# Reading a nanobody interface on cytidine deaminase

Our target is a bacterial cytidine deaminase, an enzyme that converts cytidine to uridine. The site we are looking at centres on a helix near its N-terminus.

Here is the target: MSLDELKAAAVAMLDRAYCPYSHFPVGAAVECTDGTVFTGCNIENAVYPVGTCAERTAMGKAISEGHRDFVRIVIAGRSEDYCYPCGMCRQFMKEFAPEMQVICLNGKGEAKELTLRELLPYGFDSTFLPGEQ

And here is our starting nanobody: QVQLVESGGGLVQAGGSLRLSCAASGSTEISGLMGWYRQAPGKQRDFLAVISRSGFTLYADSVKGRFTISRDNAKNTAYLQMNSLKVEDTAVYYCAAFRPDREPKYYWGQGTQVTVSS

A model of the two together, with the target as the first chain:
Amino acid sequence: MSLDELKAAAVAMLDRAYCPYSHFPVGAAVECTDGTVFTGCNIENAVYPVGTCAERTAMGKAISEGHRDFVRIVIAGRSEDYCYPCGMCRQFMKEFAPEMQVICLNGKGEAKELTLRELLPYGFDSTFLPGEQ
Amino acid sequence: QVQLVESGGGLVQAGGSLRLSCAASGSTEISGLMGWYRQAPGKQRDFLAVISRSGFTLYADSVKGRFTISRDNAKNTAYLQMNSLKVEDTAVYYCAAFRPDREPKYYWGQGTQVTVSS
Repeated sequence: MSLDELKAAAVAMLDRAYCPYSHFPVGAAVECTDGTVFTGCNIENAVYPVGTCAERTAMGKAISEGHRDFVRIVIAGRSEDYCYPCGMCRQFMKEFAPEMQVICLNGKGEAKELTLRELLPYGFDSTFLPGEQ
Repeated sequence: QVQLVESGGGLVQAGGSLRLSCAASGSTEISGLMGWYRQAPGKQRDFLAVISRSGFTLYADSVKGRFTISRDNAKNTAYLQMNSLKVEDTAVYYCAAFRPDREPKYYWGQGTQVTVSS
């Protein structure tokens, strides 16, 4: 799938977001190493920590279907600035794909291409856990 | 059971304008995201634009400012207004619909020829 097609897939999910509290829809599309694509939207909850971001929704679907190797993710939002992933989503992505390309769209459809390493420098991972030798 | 029917192609002089239409029918899920691609002879199919049901648009850099995508949700129809046409815009133009739910996949129309003469 081309980058433009991946962007379109993320944008398609904006219309499905459940965001009655923030009114801020987010869509995501993650591409696996075998070319398979999974999409997701944010799913809010009145108890905000219970909600699930678009990125984790897309990757959660992929992992649940046996795909754990990711190349890139597109994140689409309608705000003027680029739709960067929150810190929890950056940590979630690092667990599976520390070198992932992260493409953030703004409300004009402009793209900013980043790496997860740029988004989460000095991130925590399993190398800090006891017994990881 | 998704059907996409393009219309509005033809011959036009460079600098001219043309409006393409794509009527979608079949499954109720197909109206989520609609778009346009083109394929010139001997080249790969190129992305042009997409529009969501709520009106969010994306454009390829090559056509931004010259092409405008719009849609009429009541008619399940997408439109591509093409202005300031150039000879390099000559291609077969395809309507596309994206179905994200079960098998995220594009569905294609049969295409309509656009020829831009100098």

Residues are numbered sequentially along each chain, without an antibody numbering scheme. Every structure and outcome you meet here is a computed prediction, not a measurement.

The target helix has an acidic start at D4 and E5, a nonpolar middle at A8, A9, V11, A12 and M13, and a charged end at D15 and R16. We compare each mutant with the parent sequence, meaning the best design so far.

## 1. G32D+P100F

We make G32D+P100F, and the nanobody is now predicted to bind more readily. In CDR1, G32 only grazes target D15, whereas D32 forms a salt bridge with target R16. In CDR3, P100 rests on target M13, while F100 covers A9 and A12.

Pairing charges and laying a ring over small alanines both make chemical sense, but the pose also shifts, and we cannot credit either mutation alone. We carry both forward.

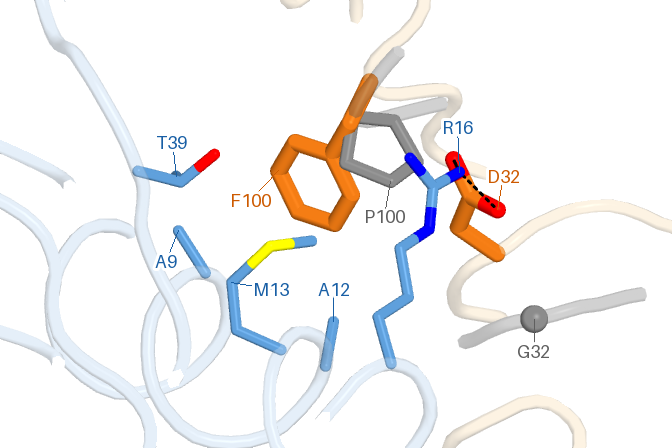
G32D+P100F, with old side chains in gray, new ones in orange, and target A9, A12, M13, R16 and T39 in blue. Throughout, dashed lines are the polar contacts of just the one model drawn; the text goes by what most predictions agree on, which may be fewer bonds.

## 2. S52T+F100N

When S52T+F100N enters the parent sequence, predicted binding is essentially unchanged. In CDR2, T52 keeps serine's hydrogen bond to target D15 and also touches V11. N100 trades the alanine packing for hydrogen bonds with target R16 and T39. The pose moves, and gains and losses plausibly cancel. We keep the parent.

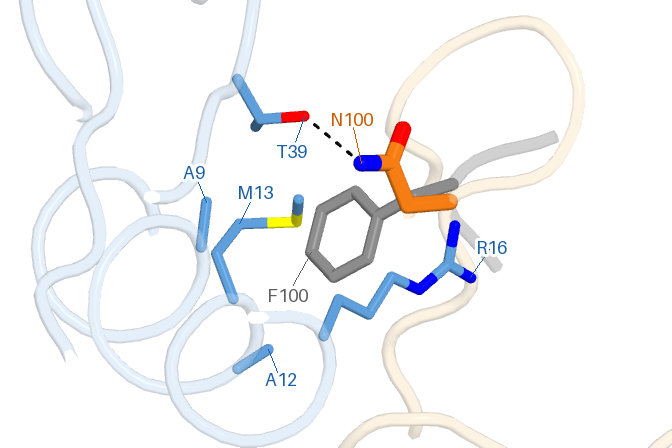
F100N beside target A9, A12, M13, R16 and T39.

## 3. F56E+P104Y

A quick look at F56E+P104Y: it seems to hurt predicted binding badly. In the parent, binder F56 lies against target L14, D15 and R78, while P104 has no stable contact. The mutant cannot be placed reliably, so we have no new contacts to read. A carboxylate near D15 may be unwelcome, or the tyrosine may not fit. We drop both.

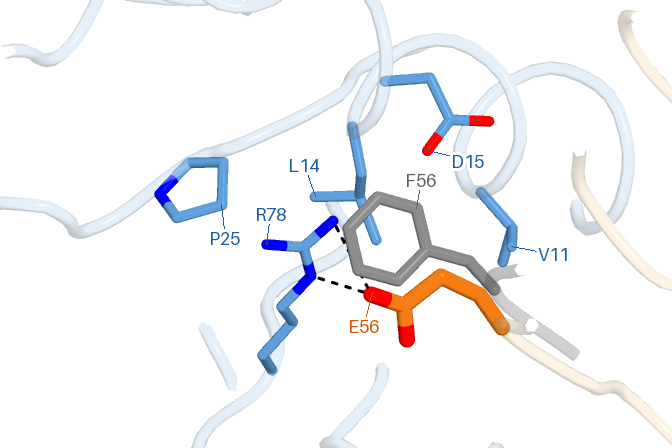
F56E with target V11, L14, D15 and R78.

## 4. F56V+L58I

Following F56V+L58I, we expect binding about as tight as the parent's. V56 leaves the ring's former partners for target V11. I58 keeps target K7 but swaps A8 and G109 for V11. These CDR2 positions appear to tolerate other nonpolar shapes, and the parent stays.

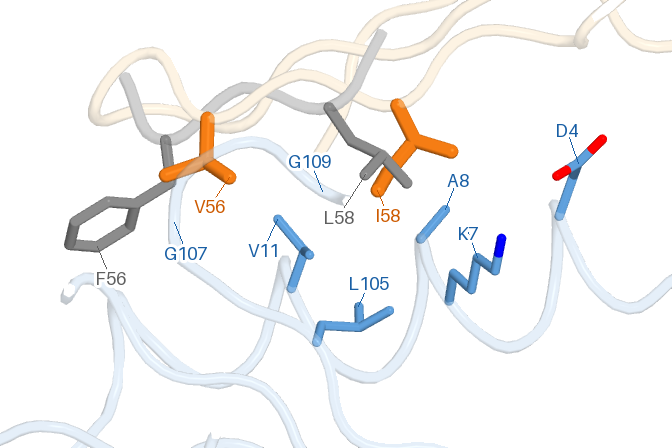
F56V+L58I around target K7, A8, V11 and G109.

## 5. R53I

With R53I, the modelled nanobody binds less readily. Binder R53 sits close to target R16, so you might expect removing its charge to help, especially as its backbone hydrogen bond to target D15 survives. The contacts do not explain the loss; perhaps this position prefers a flexible, polar side chain. We keep arginine.

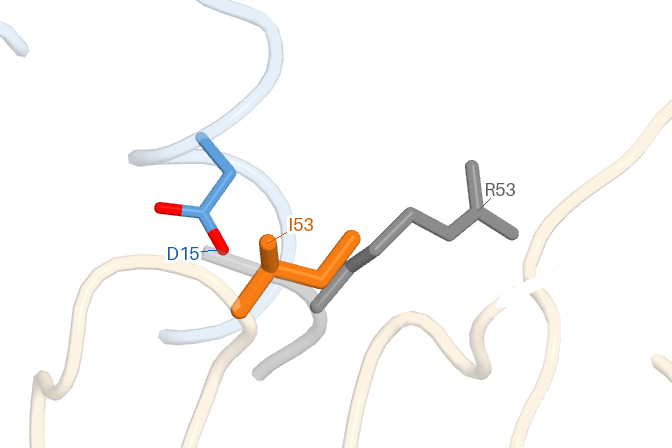
R53I next to target D15.

## 6. P104V+Y106K

When we introduce P104V+Y106K, predicted binding improves. Where P104 has no lasting partner, V104 packs against target M1 and V37 and makes a backbone-to-backbone hydrogen bond with V37. Unlike proline, valine has a backbone NH, and it favors the extended shape suited to meeting a strand.

Meanwhile, Y106 hardly reaches target E5, but K106 forms a salt bridge with it. Either CDR3 mutation could be responsible, and both join the parent sequence.

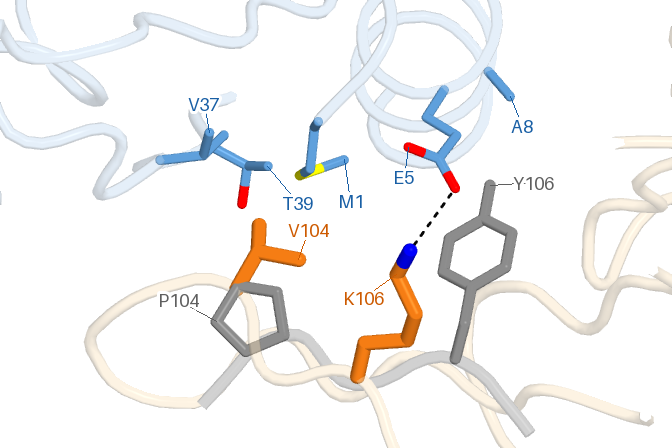
P104V+Y106K with target M1, E5, A8, V37 and T39.

## 7. R102E

A quick pass on R102E: it looks neutral for predicted binding. Binder R102 packs against target E65 and forms a salt bridge with it; E102 keeps only the packing. Since even charge reversal is tolerated, that bridge probably contributes little. The parent is unchanged.

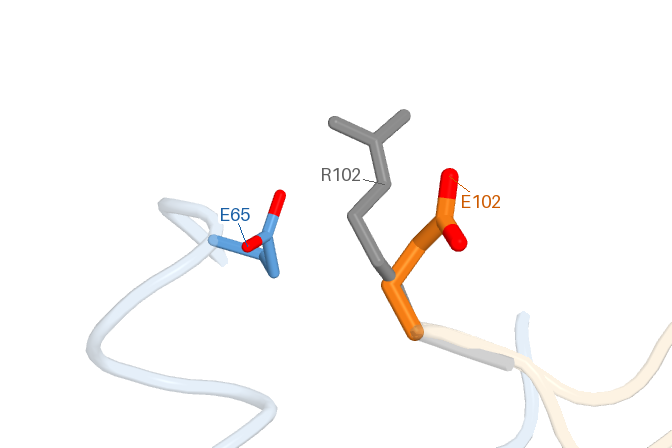
R102E beside target E65.

## 8. R53Q+S54Q

After R53Q+S54Q, the nanobody is expected to bind about as tightly as before. Q53 removes the positive charge near target R16 but finds no steady partner. Q54 replaces serine's hydrogen bond to target D15 with simple packing. Neither original side chain seems essential, though opposing effects could cancel. We take neither mutation.

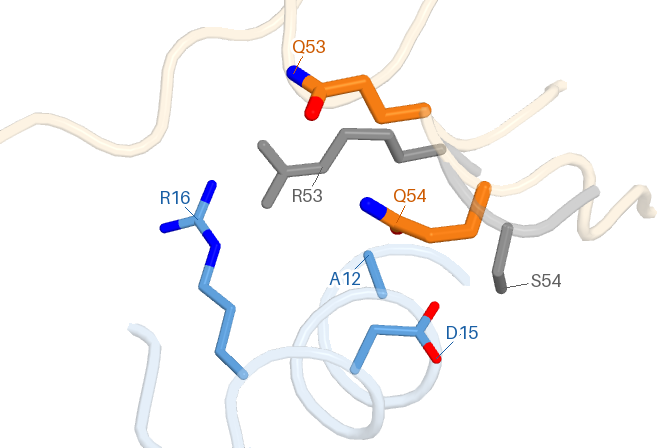
R53Q+S54Q near target A12, D15 and R16.

## 9. E103L

We try E103L, and the nanobody is predicted to bind less readily. Both glutamate and leucine lie against target T36 and F38, so the contacts offer no clear reason. Having an aromatic neighbour does not guarantee that a greasier residue helps. E103 stays.

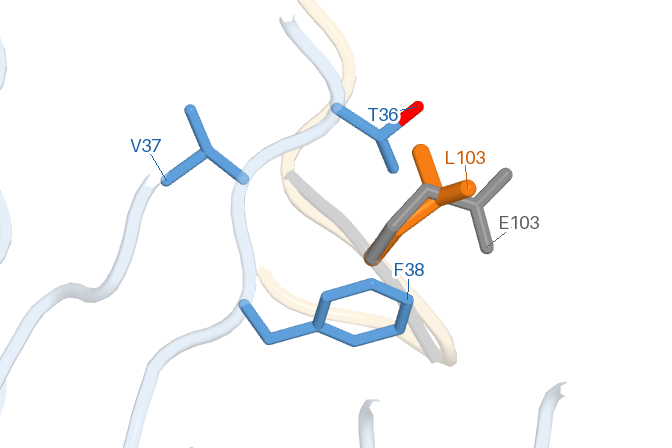
E103L alongside target T36, V37 and F38.

## 10. R53K+L58N

When R53K+L58N goes into the parent sequence, computed binding hardly changes. K53 preserves the positive charge near target R16. L58 spans target D4, K7 and A8, whereas N58 touches just D4 and hydrogen-bonds to it. That bond may offset the lost packing. We stay with the parent.

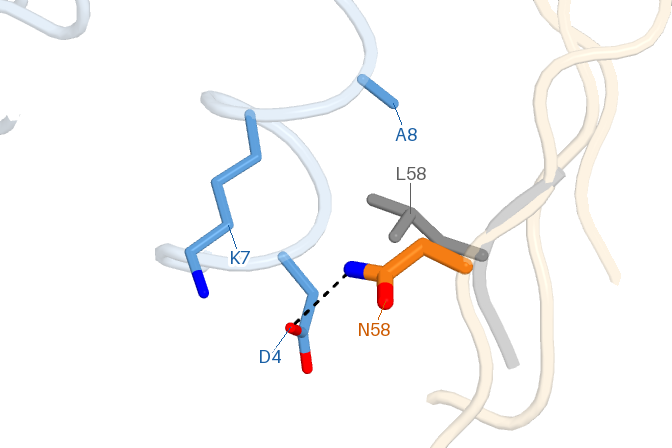
L58N with target D4, K7 and A8.

## 11. F100W+V104G

Briefly, F100W+V104G appears neutral in the binding prediction. In the parent, F100 covers target A9, A12, M13 and T39; W100 instead meets M1 and A9. G104 loses valine's contacts with target M1 and V37, including the backbone bond.

Why no penalty? The pose shifts, and binder R53 and S54 gain hydrogen bonds to target D15 and R78, which may compensate. Neither mutation goes forward.

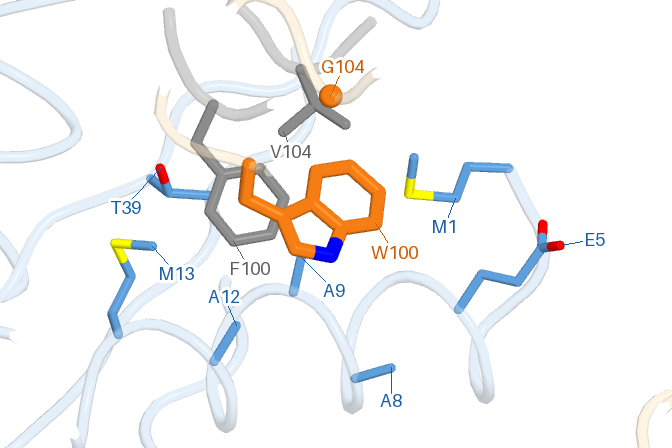
F100W+V104G around target M1, A9, A12, M13 and T39.

## 12. F98R+E103P

Following F98R+E103P, we expect far weaker binding. In the parent, F98 rests on target M1 and E5, and E103 on T36 and F38. No trustworthy arrangement emerges for the mutant. Arginine may be a poor substitute for the ring, or proline may distort CDR3, and we cannot separate the two. Both are discarded.

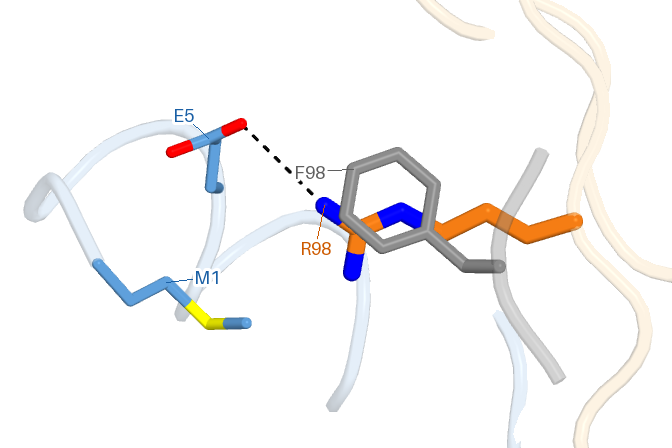
F98R near target M1 and E5.

## 13. S52D

With S52D, the nanobody is now predicted to bind more readily. Serine and aspartate both sit against target A12, and nearby binder S54 actually loses its hydrogen bond to target D15. The contacts leave the gain unexplained. Longer-range attraction to target R16 is conceivable, but only a guess. D52 joins the parent sequence.

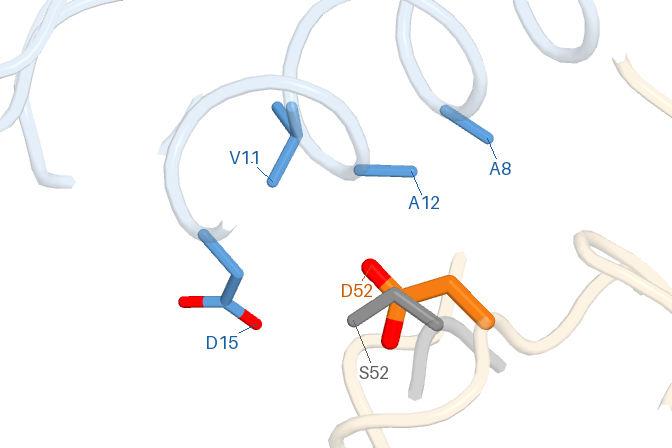
S52D among target A8, V11, A12 and D15.

## 14. F98L

When we introduce F98L, predicted binding weakens. Phenylalanine reaches both M1 and E5 on the target, while leucine keeps only M1. This single mutation suggests that the broad ring covers surface a smaller nonpolar side chain cannot. We retain F98.

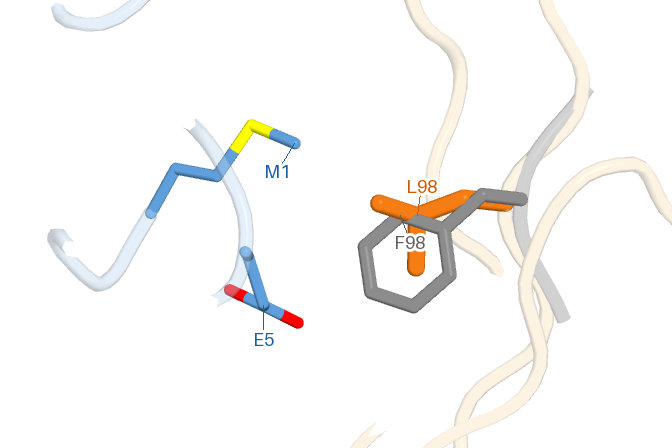
F98L with target M1 and E5.

## 15. L33N

A quick look at L33N: it seems to damage predicted binding severely. In CDR1, L33 nestles against target A8 and A9; N33 instead hydrogen-bonds to the backbone of A8. The two side chains are similar in size, so polarity is the likely problem. The new bond probably cannot repay the lost packing and the cost of stripping water from an amide. We keep leucine.

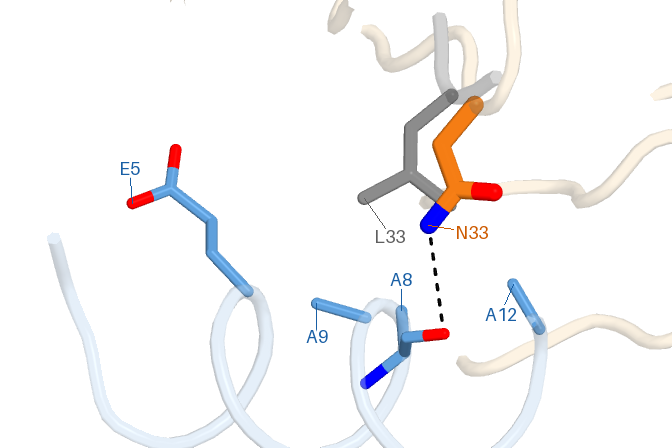
L33N against target E5, A8, A9 and A12.

## What this target wants

Our best design is mutant 13, which carries G32D+S52D+P100F+P104V+Y106K. It is predicted to bind far better than the start, with a confidently modelled interface.

Here is its sequence: QVQLVESGGGLVQAGGSLRLSCAASGSTEISDLMGWYRQAPGKQRDFLAVIDRSGFTLYADSVKGRFTISRDNAKNTAYLQMNSLKVEDTAVYYCAAFRFDREVKKYWGQGTQVTVSS

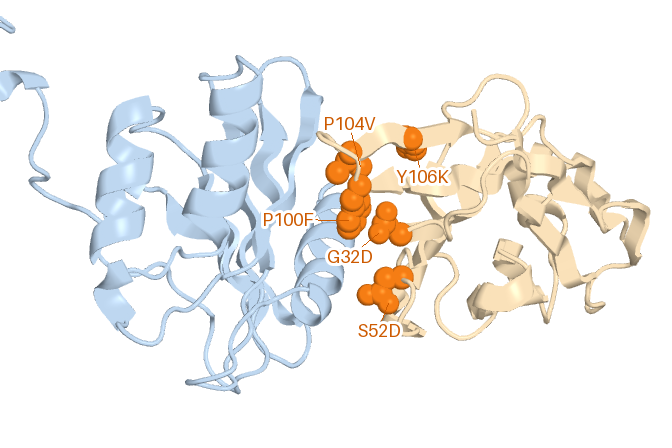
The whole final complex, with the target pale blue, the binder pale orange, and side chains that differ from the start as orange spheres.

The predictions favor nonpolar cover for the target helix. The clearest evidence is for binder L33 over target A8 and A9, and binder F98 over M1 and E5. Binder F100, F56 and L58 extend that cover, though each tolerates some substitution in paired mutations.

At the ends of the helix, the favored designs match charges, with binder D32 facing target R16 and binder K106 facing target E5. They also bring V104 alongside the target strand at V37. These mutations arrive in pairs, so their individual worth is uncertain. Single mutations support aspartate at binder position 52 and glutamate at 103, while the charge at 102 seems to matter little.

The predictions argue against isoleucine at binder position 53, leucine at 103, and the pairs F56E+P104Y and F98R+E103P. They also favor keeping the ring at 98 and, above all, keeping position 33 nonpolar, even when a hydrogen bond is on offer.